Interviewer: The starting design is a nanobody against the PpiC domain of the chaperone SurA from Hahella chejuensis.

The target sequence is: VEQSKVRHILVQQNELRDEIAAKKLIEEIYGKVQAGEDFAELAKAYSDDAVSAAAGGSLDWVNPGDMVPEFDQMMRETPVGAVSKPFQSTFGWHILQVQD

The nanobody sequence is: EVQLLESGGGEVQPGGSLRLSCAASGFTVSNYFMHWYRQAPGKQREWVSTIAKNGRTYYAESVKGRFTISRDNAKNTLYLQMSSLRAEDTAVYYCARSERLVGPPDVWGQGTLVTVKP

Here is the predicted structure of the unmutated complex.
Amino acid sequence: VEQSKVRHILVQQNELRDEIAAKKLIEEIYGKVQAGEDFAELAKAYSDDAVSAAAGGSLDWVNPGDMVPEFDQMMRETPVGAVSKPFQSTFGWHILQVQD
Amino acid sequence: EVQLLESGGGEVQPGGSLRLSCAASGFTVSNYFMHWYRQAPGKQREWVSTIAKNGRTYYAESVKGRFTISRDNAKNTLYLQMSSLRAEDTAVYYCARSERLVGPPDVWGQGTLVTVKP
Repeated sequence: VEQSKVRHILVQQNELRDEIAAKKLIEEIYGKVQAGEDFAELAKAYSDDAVSAAAGGSLDWVNPGDMVPEFDQMMRETPVGAVSKPFQSTFGWHILQVQD
Repeated sequence: EVQLLESGGGEVQPGGSLRLSCAASGFTVSNYFMHWYRQAPGKQREWVSTIAKNGRTYYAESVKGRFTISRDNAKNTLYLQMSSLRAEDTAVYYCARSERLVGPPDVWGQGTLVTVKP
């Protein structure tokens, strides 16, 4: 059984932010990460997944099957150390980083 | 002691309905994200549905429009109402708890078997 250590940033649609705005925001966050800004601080500042946000986006070790299909697929496609492109799940828009 | 206990599984005809229950003890269901997962024979466990602390609900594409997650905070119980059941819905169904909306559950029930007979 392979586990992956993962962190992510989630942006959700809500009363103040429609789907287009949510996608735009996660794309901006992705650009900031690519420009060298700290992923963990961006997670604390922007992520709507409040508990992981407080932990710099950490989901700790994740087993196969624990995550929704879109997340699980992106996690498998992302090289260790890399940050994924923005992607959508039932929960909203994400970027993730596979840390181990 | 934190525990989750599923019930309500059984055999049902295609197109039928069934309601699963998950009784929680040792914690309050509304303080956590609560989930249903399922595992069909020979397959990896897969996410089915989530109810957030604030009551917002989420569904896997394969069950949208057929399954409804809910909870009864007075009874500290999570429910999954299943309708329009298909053979592909045959699985052991698990309830689960997590602290994070997106992330691995930390508490699992033992599961309840749902069989949709051809």

How does it sit?

Designer: Its CDR3 loop lays R100, L101, V102 and P104 against the target, with V102 among target H8, F71, F91 and H94. In CDR2, R56 and Y58 hydrogen-bond to target Q13 and Q12. Framework residues Y37, Q44 and W47 meet the target loop from P64 to V68. Numbering is sequential along each chain, with no antibody scheme. All structures and binding outcomes here are computed, not measured.

Interviewer: Is the V102N mutant worse at binding than the starting design, our baseline?

Designer: Yes, it is predicted to be worse. Valine touches four target rings, H8, F71, F91 and H94, while the mutant has no reliable placement. A polar amide probably suits that aromatic patch poorly.

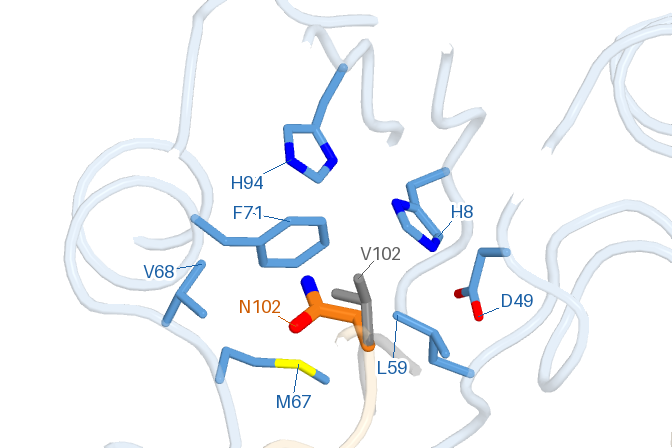
V102N near target H8, F71 and H94, with the old side chain gray, the new one orange and target residues blue. Only one of the repeated predictions is pictured each time, with dashes for its possible hydrogen bonds; the description keeps to bonds found in a majority of the models.

Interviewer: Would R100H make binding worse or better?

Designer: Worse, in the prediction. Arginine rests against target V51 and L59 and hydrogen-bonds to the S58 backbone. With histidine the binder's position is uncertain, so the contacts don't reveal why.

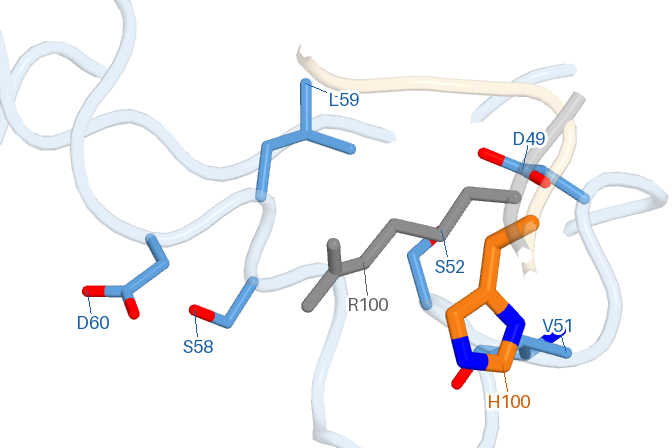
R100H laid onto the baseline pose, beside target V51, S58 and L59.

Interviewer: Does Y58L still hold the target as well?

Designer: No, it is expected to hold less well. Tyrosine hydrogen-bonds to target Q12 and lies against T90 and F91. Leucine has neither hydroxyl nor ring, which may be why no convincing complex emerges.

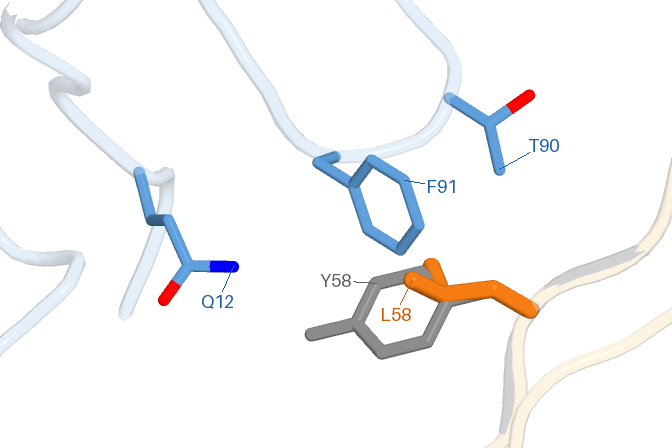
Y58L laid onto the baseline pose, beside target Q12, T90 and F91.

Interviewer: Could L101E give a tighter hold?

Designer: No, the modelled hold is looser. Leucine touches target F91 while its backbone hydrogen-bonds to target D49. The mutant has no clear pose, plausibly because it trades a hydrophobic contact for a negative charge near that aspartate.

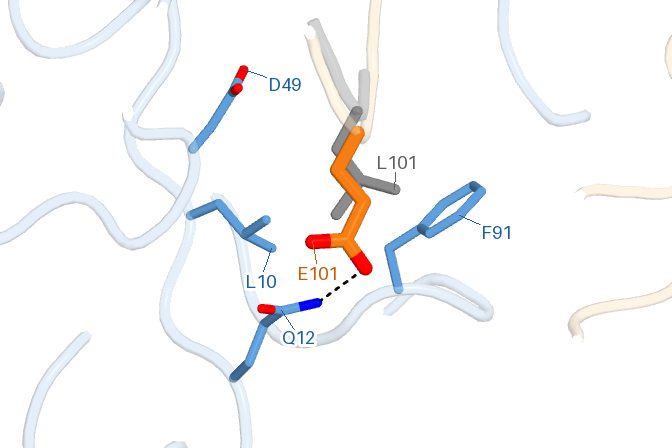
L101E with target L10, Q12, D49 and F91.

Interviewer: Does R100W strengthen binding?

Designer: No, predicted binding stays about the same, although the pose changes. Where arginine meets target V51, S58 and L59, tryptophan lies against M67, V68, P69 and F91. That nonpolar surface may suit an indole, but it brings no advantage, so the baseline keeps arginine.

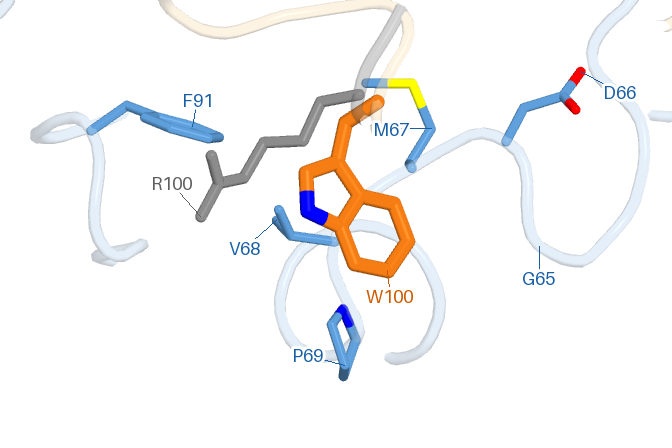
R100W with the old binder laid onto the new pose, near target M67, V68, P69 and F91.

Interviewer: Would I regret ordering L101H?

Designer: Probably, since computed binding gets worse. The binder loses its well-defined placement, and histidine's polar ring may be a poor substitute for leucine against target F91.

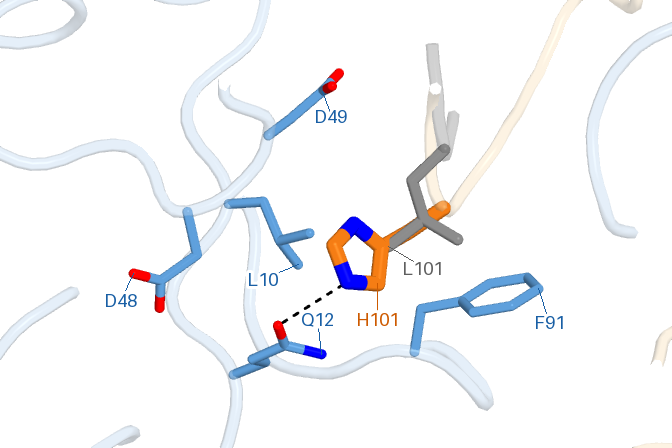
L101H with target L10, D49 and F91.

Interviewer: Is R56L worse than the baseline?

Designer: Yes, it is predicted to bind worse. Arginine hydrogen-bonds to the backbone of target Q13, which a leucine side chain cannot do. That loss may explain why the mutant's pose is unresolved.

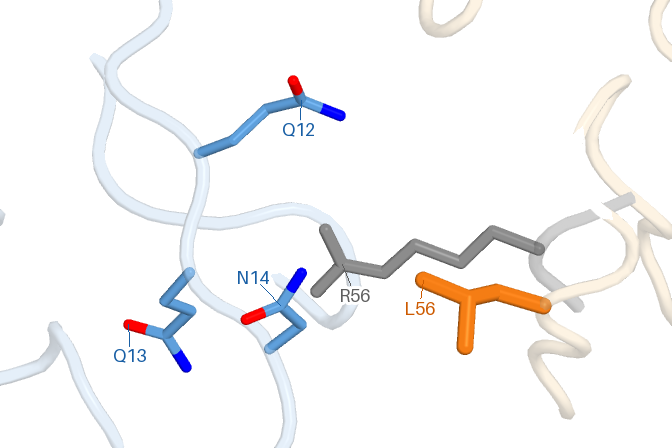
R56L with target Q12, Q13 and N14.

Interviewer: Hypothetically, would L101N help or hurt?

Designer: It hurts predicted binding, and no dependable pose emerges. Like glutamate and histidine, asparagine puts a polar group where leucine meets target F91, suggesting that this contact needs a nonpolar partner.

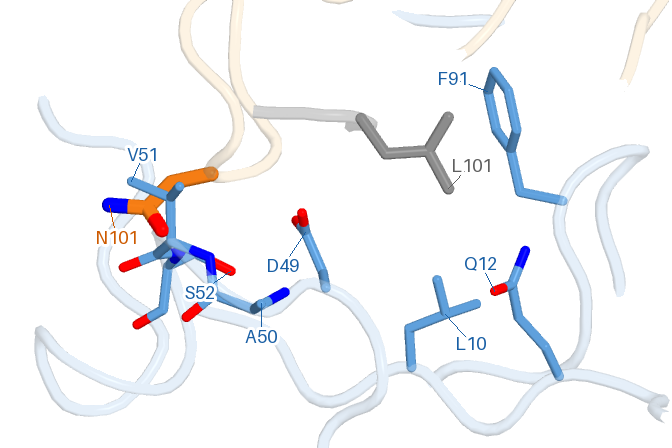
L101N laid onto the baseline pose, near target L10, D49 and F91.

Interviewer: Does F33N hold on as well as before?

Designer: Yes, and the predicted hold is far better. Neither phenylalanine nor asparagine at this CDR1 position makes steady contact with the target. Elsewhere, binder R100 gains contact with target S52, and the V102 backbone gains a hydrogen bond to target D49. Perhaps CDR3 settles differently, but the contacts don't establish the cause. The F33N mutant becomes the baseline.

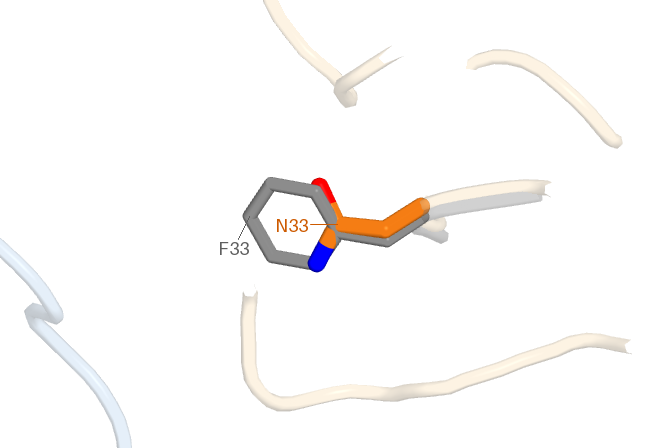
F33N, with no target residue close enough to be drawn.

Interviewer: Could adding Y59G tighten the hold?

Designer: No, the computed hold stays similar. Tyrosine at this CDR2 position only grazes target T90, as does glycine, so the ring seems to contribute little to the interface. The baseline keeps Y59.

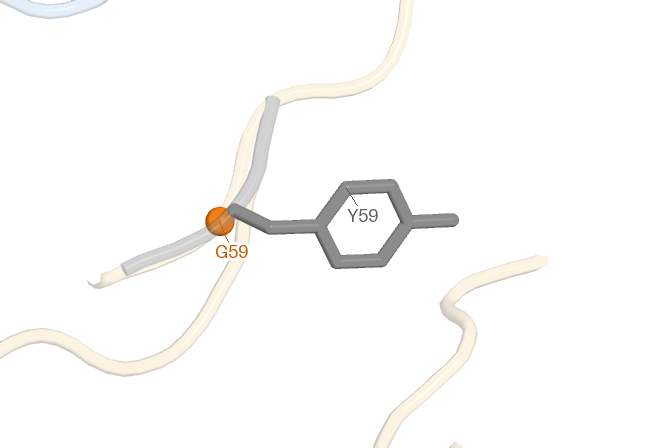
Y59G, with no target residue near enough to show.

Interviewer: Does R100D strengthen binding?

Designer: No, predicted binding weakens. Aspartate contacts target D49, V51 and S52 and hydrogen-bonds to the backbones of the latter two, but loses arginine's contacts with target S58 and L59. It also puts a negative charge beside D49, and that repulsion plausibly outweighs the new bonds.

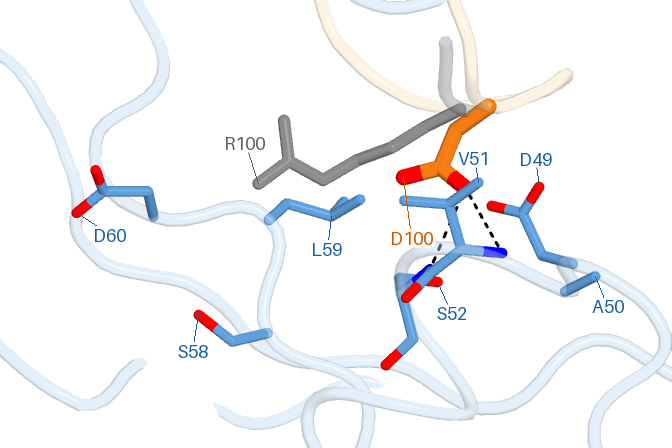
R100D with target D49, V51, S52, S58 and L59.

Interviewer: Is Y59R something I'd regret ordering?

Designer: Not really, as expected binding is about unchanged. Arginine, like tyrosine, just brushes target T90. Together with glycine, that suggests a tolerant position, and the mutation is not carried forward.

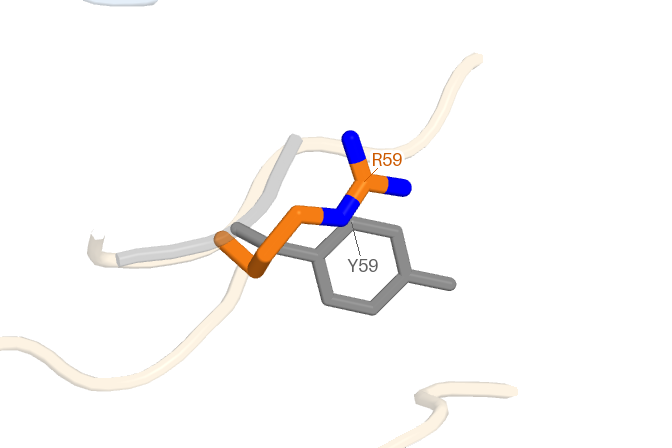
Y59R, with no target residue within drawing range.

Interviewer: Is P104I worse at binding than the baseline?

Designer: Yes, far worse in the prediction. In this baseline, proline sits against target V62 and D66, whereas the isoleucine mutant cannot be placed reliably. Proline's ring restricts the backbone, so it may hold CDR3 in a shape that fits.

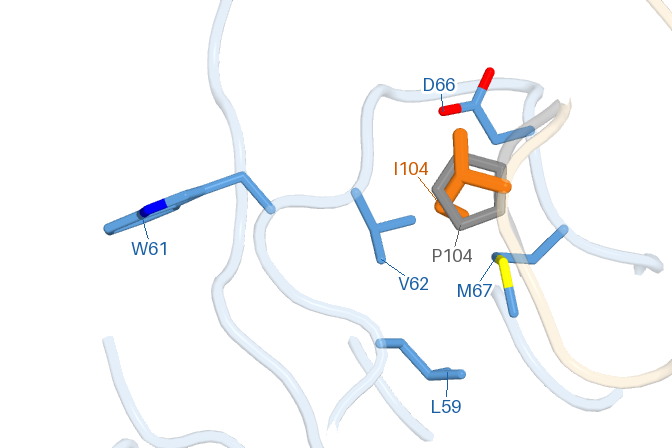
P104I laid onto the baseline pose, near target L59, V62 and D66.

Interviewer: With F33N present, would Y58L make binding worse or better?

Designer: Far worse, as modelled. Tyrosine still bonds to target Q12 and leans on T90 and F91, and leucine again leaves the pose uncertain. F33N apparently does not make those contacts dispensable.

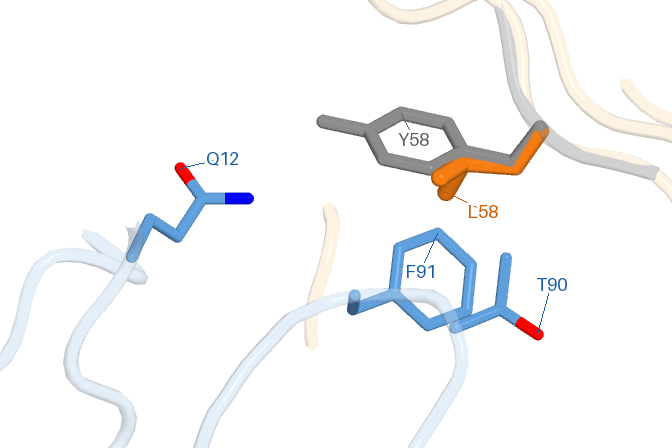
Y58L overlaid on the baseline pose, with target Q12, T90 and F91.

Interviewer: Does Y58V hold the target as well as the baseline does?

Designer: No, its predicted hold is far weaker, with no settled placement. Like leucine, valine offers no hydroxyl to target Q12 and no flat ring to T90 and F91. Being hydrophobic seems insufficient here.

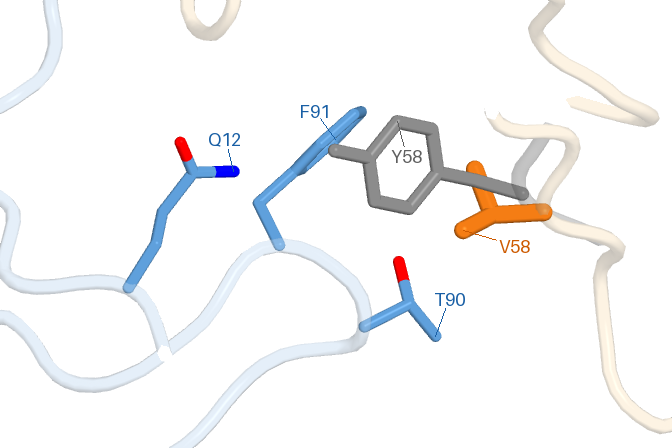
Y58V with target Q12, T90 and F91.

Interviewer: Could P104K give a tighter grip?

Designer: No, the computed grip is far looser. Lysine keeps the contact with target D66 but loses V62, and no salt bridge appears despite the opposite charges. A long, flexible chain probably cannot replace proline's compact, rigid ring.

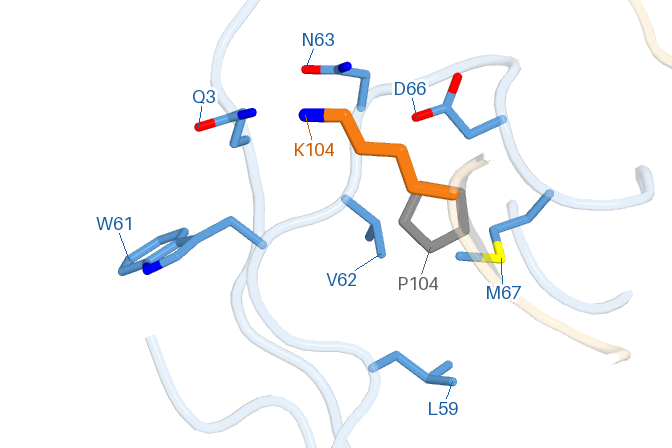
P104K with target L59, W61, V62 and D66.

Interviewer: Does R100S make binding stronger?

Designer: Yes, it strengthens predicted binding. Serine gives up arginine's hydrogen bond to target S58 and only skims D49, V51, S52 and L59. Meanwhile, binder V102 gains target L59 and M67, losing F71, H94 and its backbone bond to D49, and binder P104 also gains target L59. A small, neutral residue may let these neighbours reach that hydrophobic surface without aspartate's repulsion. R100S joins F33N in the baseline.

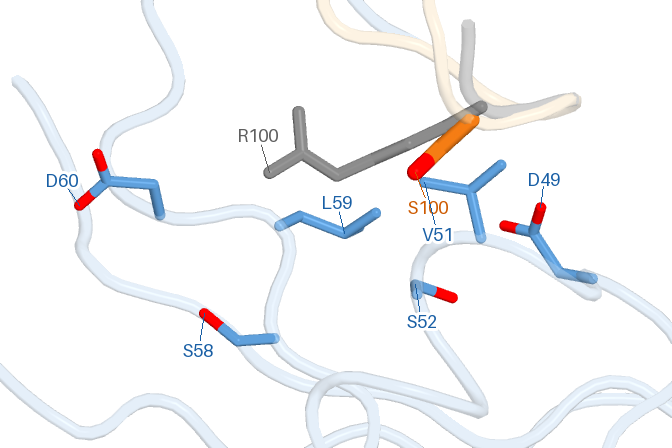
R100S with target D49, V51, S52 and L59.

Interviewer: Would I regret ordering L101W on that baseline?

Designer: Probably, because predicted binding gets far worse. Leucine fits against target F91 with its backbone bonded to D49, while tryptophan yields no trustworthy pose. The indole may be too bulky, so size seems to matter here as well as polarity.

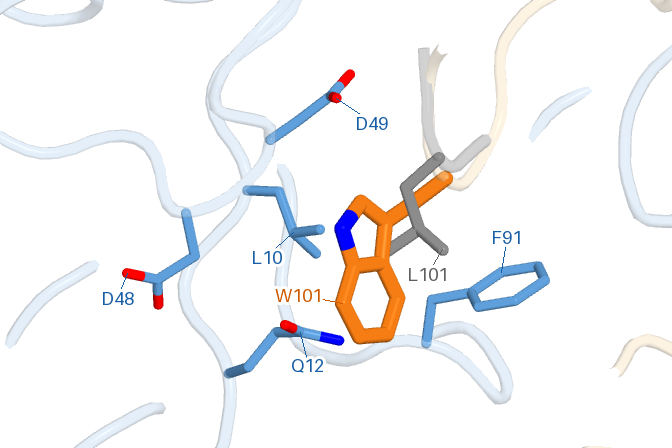
L101W with target L10, Q12, D49 and F91.

Interviewer: Is P104L worse than the baseline?

Designer: Yes, it is expected to bind far worse. Proline now touches target L59, V62 and D66, and with leucine the arrangement is unclear. As with isoleucine and lysine, the likely cost is losing proline's shape and backbone constraint.

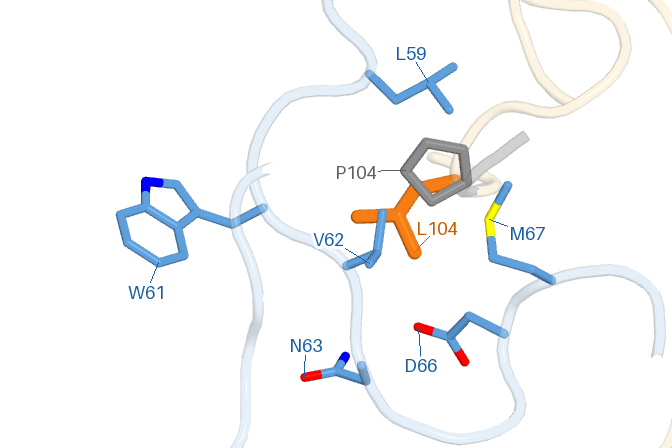
P104L with target L59, V62 and D66.

Interviewer: Which design comes out best overall?

Designer: F33N/R100S, which has a confidently modelled interface and is predicted to bind far better than the start.

Its sequence is: EVQLLESGGGEVQPGGSLRLSCAASGFTVSNYNMHWYRQAPGKQREWVSTIAKNGRTYYAESVKGRFTISRDNAKNTLYLQMSSLRAEDTAVYYCARSESLVGPPDVWGQGTLVTVKP

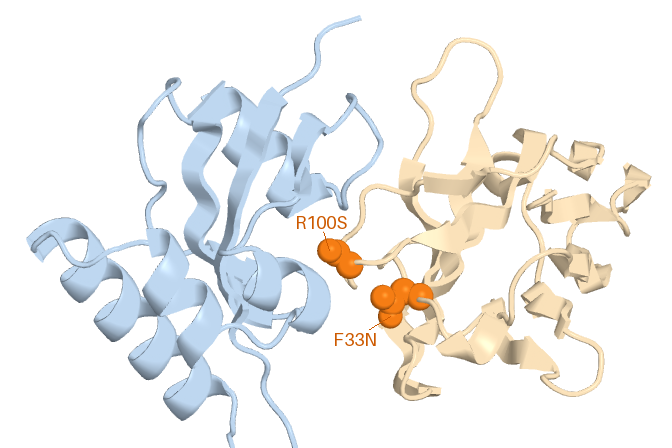
The whole F33N/R100S complex, with the target pale blue, the binder pale orange and the changed side chains as orange spheres.

Interviewer: What does this target want from a binder?

Designer: The predictions favor compact, nonpolar CDR3 side chains: L101 against target F91, with its backbone bonded to D49; V102 against target H8, L59, M67 and F91; and P104 against target L59, V62 and D66. In CDR2 they favor Y58, which both bonds to target Q12 and covers T90 and F91, and R56, which reaches the target's Q13 backbone.

Other binder contacts go untested by mutation: Y37, R45 and P105 meet target D66, R45 through a salt bridge; Q44 meets target P64 and G65; W47 meets target V68 and T90; and T50 meets target F91.

Both predicted gains come from residues with little direct contact, asparagine at binder position 33 and a small, neutral serine at 100, while position 59 looks tolerant. The predictions argue against acidic side chains near target D49, histidine at 100, polar or very bulky residues at 101, asparagine at 102, aliphatic replacements at 56 or 58, and giving up the proline at 104.